An isoleucine on a loop of the target sits at the heart of this binding site, touched by both chains of the antibody. The target is an AlpA family phage regulatory protein from Xanthomonadaceae, and the binder is an Fv made of VH and VL. All structures and binding effects here are computed, and none is measured.

Target: MASEKIDLILKMPAVVTITSLSESSIRRGMRNGIFPACKKLGPRAIGWPESAIRAWVAGTAALSAPQGGPPSGSSS

Starting design: VH: EVKLEESGGGLVQPGGSMKLSCVASRFDIEYYWMNWVRQSPEKGLEWVAQIKTEYNDYATHYAESVKGRFTISRDDSKSSVYLQMNNLRAEDTGIYYCTGGEFANWGQGTLVTVSA VL: DIVMTQAAPSVPVTPGESVSISCRSSKSLVDPDFGSLLYWFLQRPGQSPQLLIYRAVFRASGVPDRFSGSGSGTAFTLRISRVEAEDVGVYYCMQSIETPFTFGAGTKLELK

Folding the sequences together gives this model.
């Protein structure tokens, strides 16, 4: 069985913990384009793909999808 | 490997129109603002247009030199960003880059030449 | 519009030396939450710009640690230690604190 490539969806508390930013700083970052935008999951629910948050922490907005496939993996 | 790929450039007469496309692979553009930046010998690197995300109601901004003539748009389901350029002028000549992710990702550029 | 000034149009360098490239802005680039919104790019001959430093002081992923950024507010420096042949190209600074986003005119790094 090949490995699964599910990109977890993180909610605000997890993002605050991972980034060490306050919720208000995250929201300002989305308004000014510094922080990745959230996606609406429901009427009162928002989230981010874990890969986007990890890329932001690592200094890149451009994480490729996790492996699942062939080689190539150079960051850009 | 992340890739942004611009296309649609070429030779066009003043007053003409042209549409540029930017297709992203392994980069999920729906979470990021996207920009067009152009480069010419006369003006160097010049930001042209920006389109924000659904979080920002897809708001757009333009350089003063292109307002009313250029329209940026996106189709996140196709991982694509577009630049419709109307009423082109000689000073619009240059290499047009698509860039996003806080400017971490750039395409290879597509050349637009506006000449009689 | 914010004017970005790179006073040196070119900087000659011997491989192995360290160099600094300066950039000044006509207005403060400080964001209350994210530091100075100042970006450094390298454009090698025939290539598109490549992000080196974001928000003045952070090295982009995959960029060697011999590149570092410093400065805040209106005055910024890119430092390249132990310059290598692949570092040849034009270095640009850019601000993103307000639209229109604006670039410096560039500083060309040339091997002696």
């Amino acid at each position: 069985m090949a490995s699964e490539k599910i990109d977890l969806i993180l909610k605000m508390p997890a993002v605050v913990t991972i980034t060490s930013l306050s919720e208000s700083s995250i929201r300002r970052g989305m308004r000014n384009g510094i922080f990745p935008a959230c996606k609406k999951l429901g009427p009162r629910a928002i989230g981010w793909p874990e890969s986007a948050i990890r890329a932001w922490v690592a200094g890149t907005a451009a994480l490729s999808a996790p492996q699942g496939g062939p080689p190539s993996g150079s960051s850009s | 490997e992340v890739k942004l790929e611009e296309s649609g450039g070429g030779l066009v007469q003043p007053g003409g129109s042209m549409k540029l496309s930017c297709v992203a692979s392994r980069f999920d553009i729906e979470y990021y603002w996207m920009n067009w930046v152009r480069q010419s010998p006369e003006k160097g690197l010049e930001w042209v247009a920006q389109i924000k995300t659904e979080y920002n109601d897809y708001a757009t901004h333009y350089a003063e030199s292109v307002k009313g003539r250029f329209t940026i748009s996106r189709d996140d389901s196709k991982s694509s960003v577009y630049l419709q350029m109307n009423n082109l002028r000689a000073e619009d000549t240059g290499i047009y880059y698509c860039t996003g992710g806080e400017f971490a990702n750039w395409g290879q550029g597509t050349l637009v030449t506006v000449s009689a | 519009d914010i004017v970005m000034t790179q006073a040196a149009p070119s900087v000659p360098v011997t491989p192995g030396e360290s160099v600094s490239i300066s950039c000044r802005s006509s207005k403060s680039l400080v964001d209350p939450d994210f530091g100075s919104l100042l970006y450094w790019f390298l454009q090698r001959p025939g290539q598109s710009p490549q992000l080196l430093i974001y928000r003045a002081v952070f090295r982009a992923s995959g960029v060697p640690d011999r590149f570092s950024g410093s400065g805040s507010g209106t005055a910024f420096t890119l430092r390249i230690s132990r310059v290598e042949a692949e570092d040849v190209g034009v270095y640009y600074c850019m601000q993103s604190i307000e639209t229109p986003f604006t670039f410096g005119a560039g500083t060309k790094l040339e091997l002696k």

Numbering runs sequentially along each chain, not by an antibody scheme. Binder residues carry VH or VL; all others are the target's. At the start, VL gathers around that isoleucine, Ile34, while VH lies along the stretch from Met30 to Lys39.

## Variant 1: VH 52, VL 58

VH Lys52Arg changes a residue that grazes Arg31, and VL Phe58His one with no lasting target contact. The variant ranks better than the start, and both swaps are kept.

The new side chains touch no more than the old ones, so local contacts do not explain the gain. Elsewhere, the VH framework picks up Pro71 and Ser72 in the target's tail, while VH Tyr31 leaves Lys39.

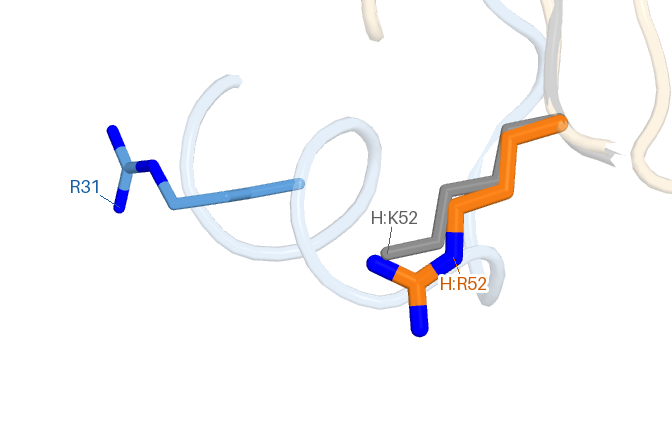
VH Lys52Arg beside Arg31, with the old binder laid onto the new pose, the old side chain gray, the new orange and the target blue. The close-ups each come from a single predicted structure, whose polar contacts are dashed; the text follows the consensus of the predictions, so the two can differ.

## Variant 2: VH 30, VL 34

VH Glu30Asn replaces the salt-bridge partner of Lys39. VL Phe34Leu replaces a ring nestled among Leu21, Gly29, Ile34 and Trp56. Computed binding goes down sharply, and the swaps are discarded.

The complex cannot be placed reliably, so its contacts are unknown. Losing the charge, the ring's broad surface or both could be responsible.

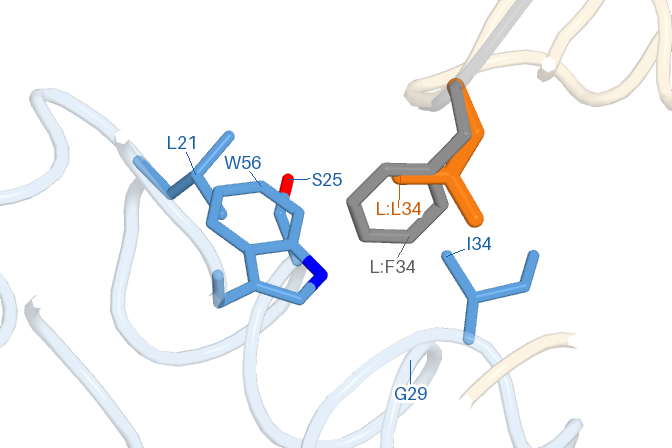
VL Phe34Leu laid onto the earlier design's pose, with Leu21, Gly29, Ile34 and Trp56.

## Variant 3: VH 33 and 104

VH Trp33Phe shrinks a ring lying against Arg31, Asn32 and Gly33, and VH Ala104Phe enlarges a residue touching Ala61 and Leu63. The pair is predicted to improve binding and is carried forward.

The pose shifts. VH Phe33 keeps Asn32 and Gly33, VH Phe104 covers Gly59 through Ala61, and VH Arg52 hydrogen-bonds to the Arg31 backbone, while contacts with Gln67 and Pro71 disappear. The smaller ring may make room for the arginine as the added ring buries more surface, but neither swap is tested alone.

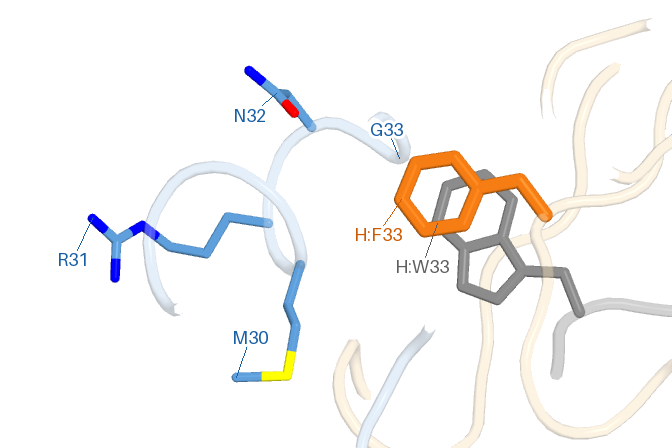
VH Trp33Phe beside Met30, Arg31, Asn32 and Gly33.

## Variant 4: VH 105, VL 33

VH Asn105Met alters a residue just brushing Ala61. VL Asp33Gln neutralizes one that hydrogen-bonds to Ser25 and forms a salt bridge with Arg28. Computed binding is essentially unchanged, so the best design so far stands.

VL Gln33 hydrogen-bonds to both partners, and VH Met105 rests on Ala61. These contacts may offset the lost salt bridge.

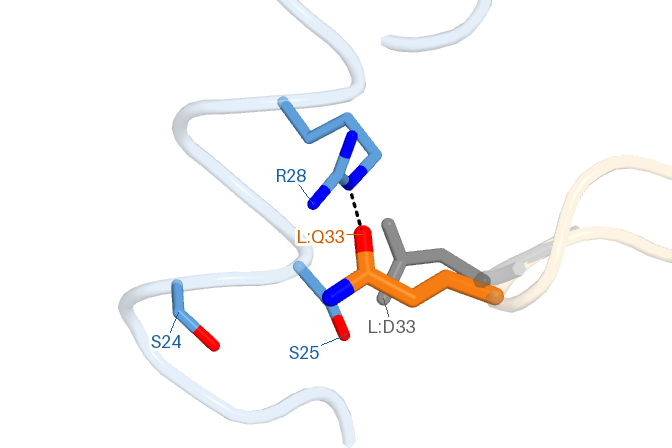
VL Asp33Gln with Ser24, Ser25 and Arg28.

## Variant 5: VH 33, VL 60

VH Phe33Gly removes the ring on Asn32 and Gly33, while VL Ala60Gln lengthens a residue at the edge of Gly59. This variant ranks far worse.

VH Gly33 makes no stable contact, and VL Gln60 still only skims Gly59. The missing ring is the likelier cause, and glycine may also loosen its loop.

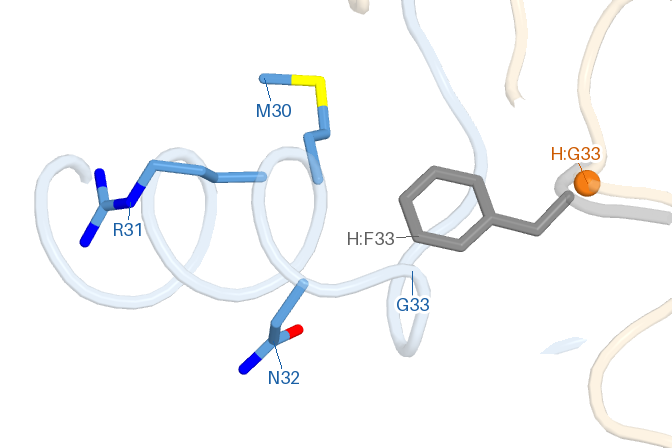
VH Phe33Gly against the stretch from Met30 to Gly33.

## Variant 6: VL 34 and 61

VL Phe34Ile changes the ring among Leu21, Gly29, Ile34 and Trp56. VL Ser61Thr changes a residue that touches Thr60 and pairs backbone to backbone with Gly59. The result is predicted to bind much more weakly.

In a shifted pose, VL Ile34 reaches only the target's Ile34, which VL Arg55 no longer touches. VL Thr61 bonds to the Ala58 backbone instead of Gly59. A short, branched side chain probably cannot span the hydrophobic patch, though the threonine may contribute.

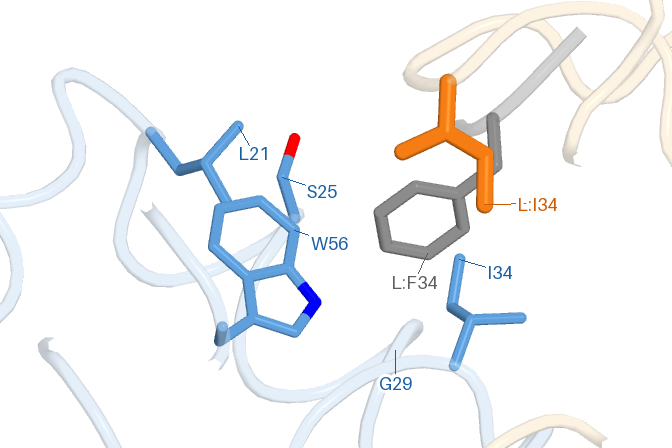
VL Phe34Ile with the target's Leu21, Gly29, Ile34 and Trp56.

## Variant 7: VH 33, VL 60

VH Phe33Tyr adds a hydroxyl to the ring on Asn32 and Gly33, and VL Ala60Gly trims the residue grazing Gly59. Computed binding goes down steeply.

VH Tyr33 hydrogen-bonds to the backbones of Met30 and Arg31, but VH Asn56 and VH Arg52 lose their bonds there. VL Gly60 loses touch with the target. The hydroxyl may simply displace existing partners: a new hydrogen bond need not be a net gain.

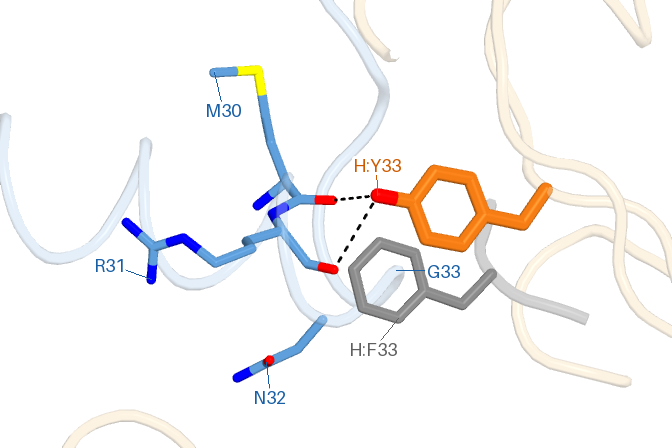
VH Phe33Tyr near Met30, Arg31, Asn32 and Gly33.

## Variant 8: VH 55 and 104, VL 34

VH Tyr55Phe alters a ring on Met30 and Cys38, VH Phe104Ile the ring over Gly59 through Ala61, and VL Phe34Tyr the ring in the hydrophobic patch. Together they rank worse.

The pose moves, and VH Ile104 loses Gly59. Both modified rings keep their partners, with VL Tyr34 adding a bond to the Ser25 backbone. Reduced coverage or the cost of burying a hydroxyl could explain the decline.

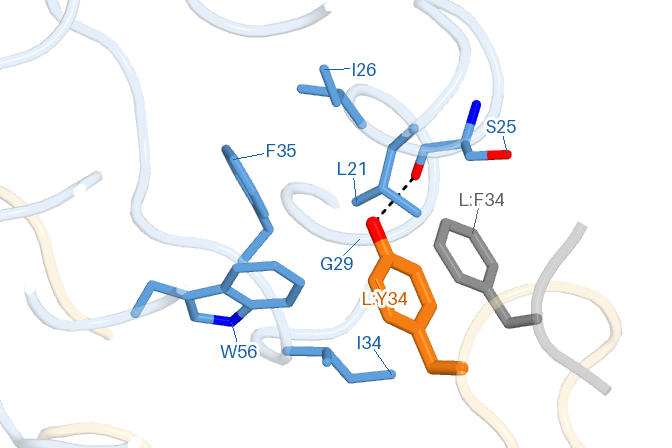
VL Phe34Tyr amid Leu21, Ser25, Gly29, Ile34 and Trp56.

## Variant 9: VH 26, VL 37

VH Arg26Lys changes a residue whose backbone bonds to that of Ser64, and VL Leu37Phe enlarges one resting on Ile34. The swaps are predicted to impair binding.

VH Lys26 loses the bond and only brushes Ala62 and Leu63, while VL Phe37 gains no new partner. The lost bond may matter, or the ring may crowd Ile34.

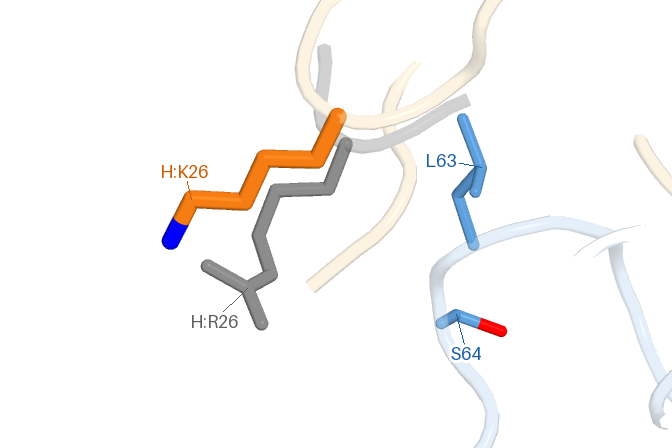
VH Arg26Lys beside Leu63 and Ser64.

## Variant 10: VH 31, VL 33

VH Tyr31Asn replaces a residue that lies on Pro49 and shares a backbone hydrogen bond with Ala37. VL Asp33Tyr replaces the partner of Ser25 and Arg28. The variant ranks far below the best design so far.

The binder repositions, leaving VH Asn31 in faint contact with Lys39 and Pro49 and VL Tyr33 without a steady partner. VL Phe34 and VL Arg55 both leave Trp56. Disturbing both sides of the site at once probably unseats its center.

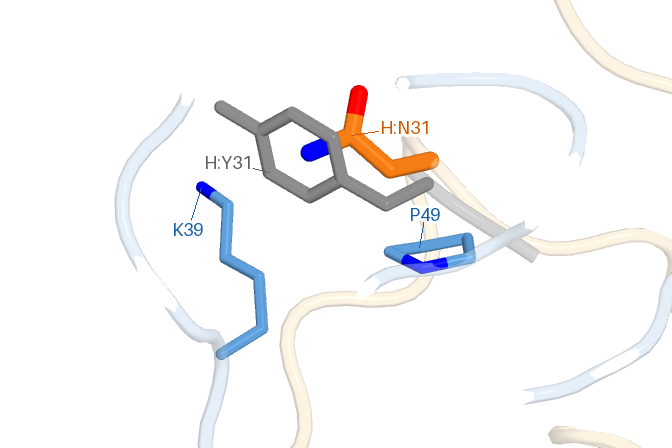
VH Tyr31Asn near Lys39 and Pro49, with the old binder laid onto the new pose.

## Variant 11: VH 53 and 104, VL 61

VH Thr53Asn changes a contact with Ala37, VH Phe104Met the cover over Gly59 through Ala61, and VL Ser61Thr the partner of Gly59 and Thr60. Computed binding goes down.

VH Asn53 scarcely reaches Ala37, and VH Met104 misses Ala61. VL Thr61 keeps the Gly59 bond and adds one to the Ala58 backbone, but leaves Thr60. Lost packing plausibly outweighs the extra bond.

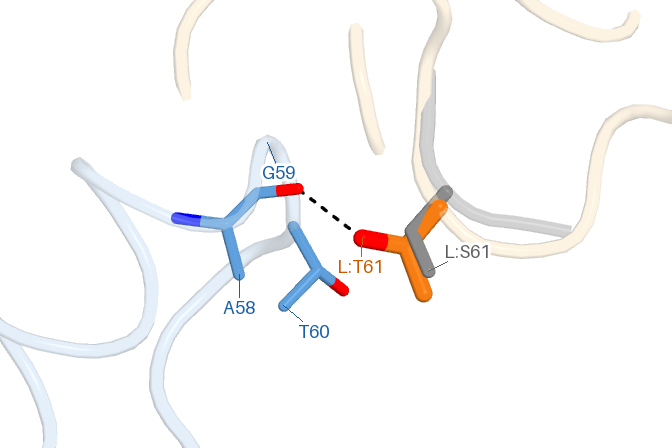
VL Ser61Thr with Ala58, Gly59 and Thr60.

## Variant 12: VH 33, VL 37

VH Phe33Ile replaces the ring on Asn32 and Gly33, and VL Leu37Pro the leucine on Ile34. This design is predicted to bind more weakly.

Both new residues make only glancing contact, and VH Asn56 loses its bond to Met30. Neither seems to fill the space its predecessor leaves.

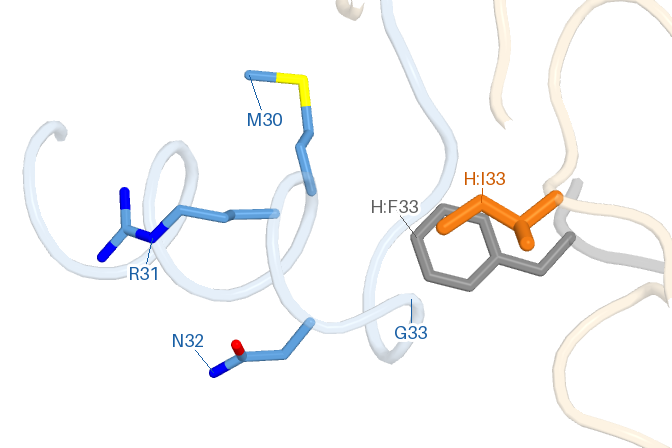
VH Phe33Ile facing Met30 through Gly33.

## Variant 13: VH 32, VL 37

VH Tyr32Met replaces a ring touching Pro36 and Ala62, while VL Leu37Lys puts a charge where leucine meets Ile34. The pair is predicted to impair binding severely.

VH Met32 loses Pro36, and VL Arg55 loses Trp56. VL Lys37 still touches Ile34 and bonds to the Asn32 backbone. Burying a charge is probably costly here, as may be losing the ring against proline.

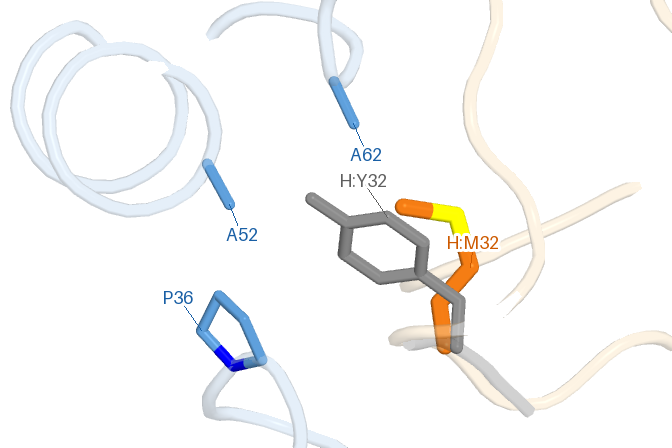
VH Tyr32Met with Pro36, Ala52 and Ala62.

## Variant 14: VH 105, VL 31 and 61

VH Asn105Asp adds a charge at the fringe of Ala61, VL Asp31Tyr replaces a hydrogen-bond partner of Asn32, and VL Ser61Pro alters the residue bonded to Gly59. The combination ranks worse.

The pose shifts as VL Tyr31 spreads over Arg28, Asn32 and Ile34, and VH Arg52 and VH Asn56 lose their bonds to the target backbone. VL Pro61, which has no backbone NH to donate, touches Gly59 without bonding. These losses likely outweigh the added packing.

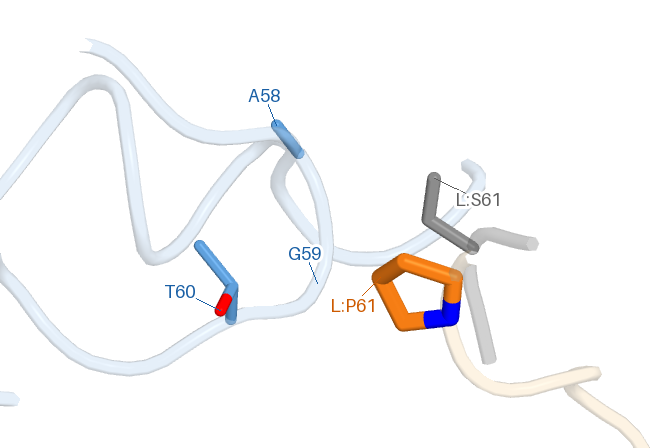
VL Ser61Pro beside Ala58, Gly59 and Thr60.

## Variant 15: VH 27, VL 31 and 96

VH Phe27His changes a ring skimming Ala62 and Ser64, VL Asp31Asn neutralizes the partner of Asn32, and VL Ser96Asn alters a residue without steady target contact. Computed binding goes up, and all three swaps are kept.

VH His27 settles along Leu63, Ser64 and Ala65. Nearby, VH Leu4 meets Leu63, VH Phe104 reaches Ala62, and VH Tyr32 bonds to the Ala62 backbone. The new VL asparagines only graze the target. A closer fit along this loop may explain the gain, though no swap is isolated.

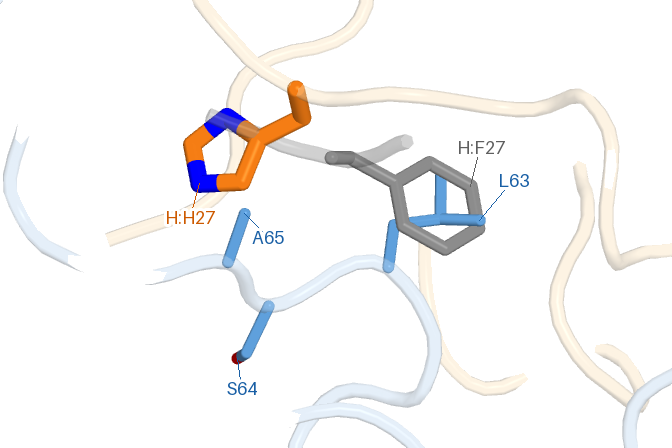
VH Phe27His along Leu63, Ser64 and Ala65, with the old binder laid onto the new pose.

## What the predictions favor

Variant 15 is the overall best and ranks far better than the start. It carries VH Phe27His, Trp33Phe, Lys52Arg and Ala104Phe, together with VL Asp31Asn, Phe58His and Ser96Asn.

Final design: VH: EVKLEESGGGLVQPGGSMKLSCVASRHDIEYYFMNWVRQSPEKGLEWVAQIRTEYNDYATHYAESVKGRFTISRDDSKSSVYLQMNNLRAEDTGIYYCTGGEFFNWGQGTLVTVSA VL: DIVMTQAAPSVPVTPGESVSISCRSSKSLVNPDFGSLLYWFLQRPGQSPQLLIYRAVHRASGVPDRFSGSGSGTAFTLRISRVEAEDVGVYYCMQNIETPFTFGAGTKLELK

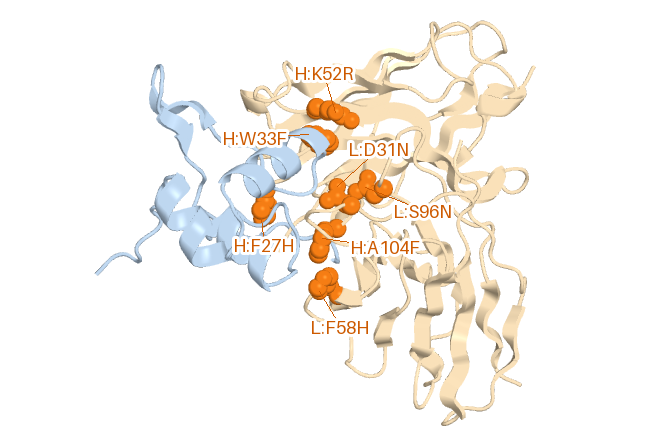
The final complex, with the target pale blue, the binder pale orange and side chains that differ from the start as orange spheres.

Because swaps always come in groups, preferences at single positions are inferences. The predictions favor nonpolar cover around the target's Ile34, from phenylalanine at VL 34 and leucine at VL 37. They favor phenylalanine at VH 33, leaving the neighboring target backbone to VH Arg52 and VH Asn56, and tyrosines at VH 31 and VH 32 against Pro49 and Pro36. From Gly59 to Ala65, they favor VL Ser61, VH Phe104 and VH His27. At the edges, VH Glu30 suits Lys39, and VL 33 appears to accept aspartate or glutamine beside Arg28.

They disfavor trading these rings for nonaromatic side chains, adding hydroxyls at VH 33 or VL 34, placing a charge at VL 37, and putting threonine or proline at VL 61. New hydrogen bonds tend not to pay when they cost existing packing or backbone contacts.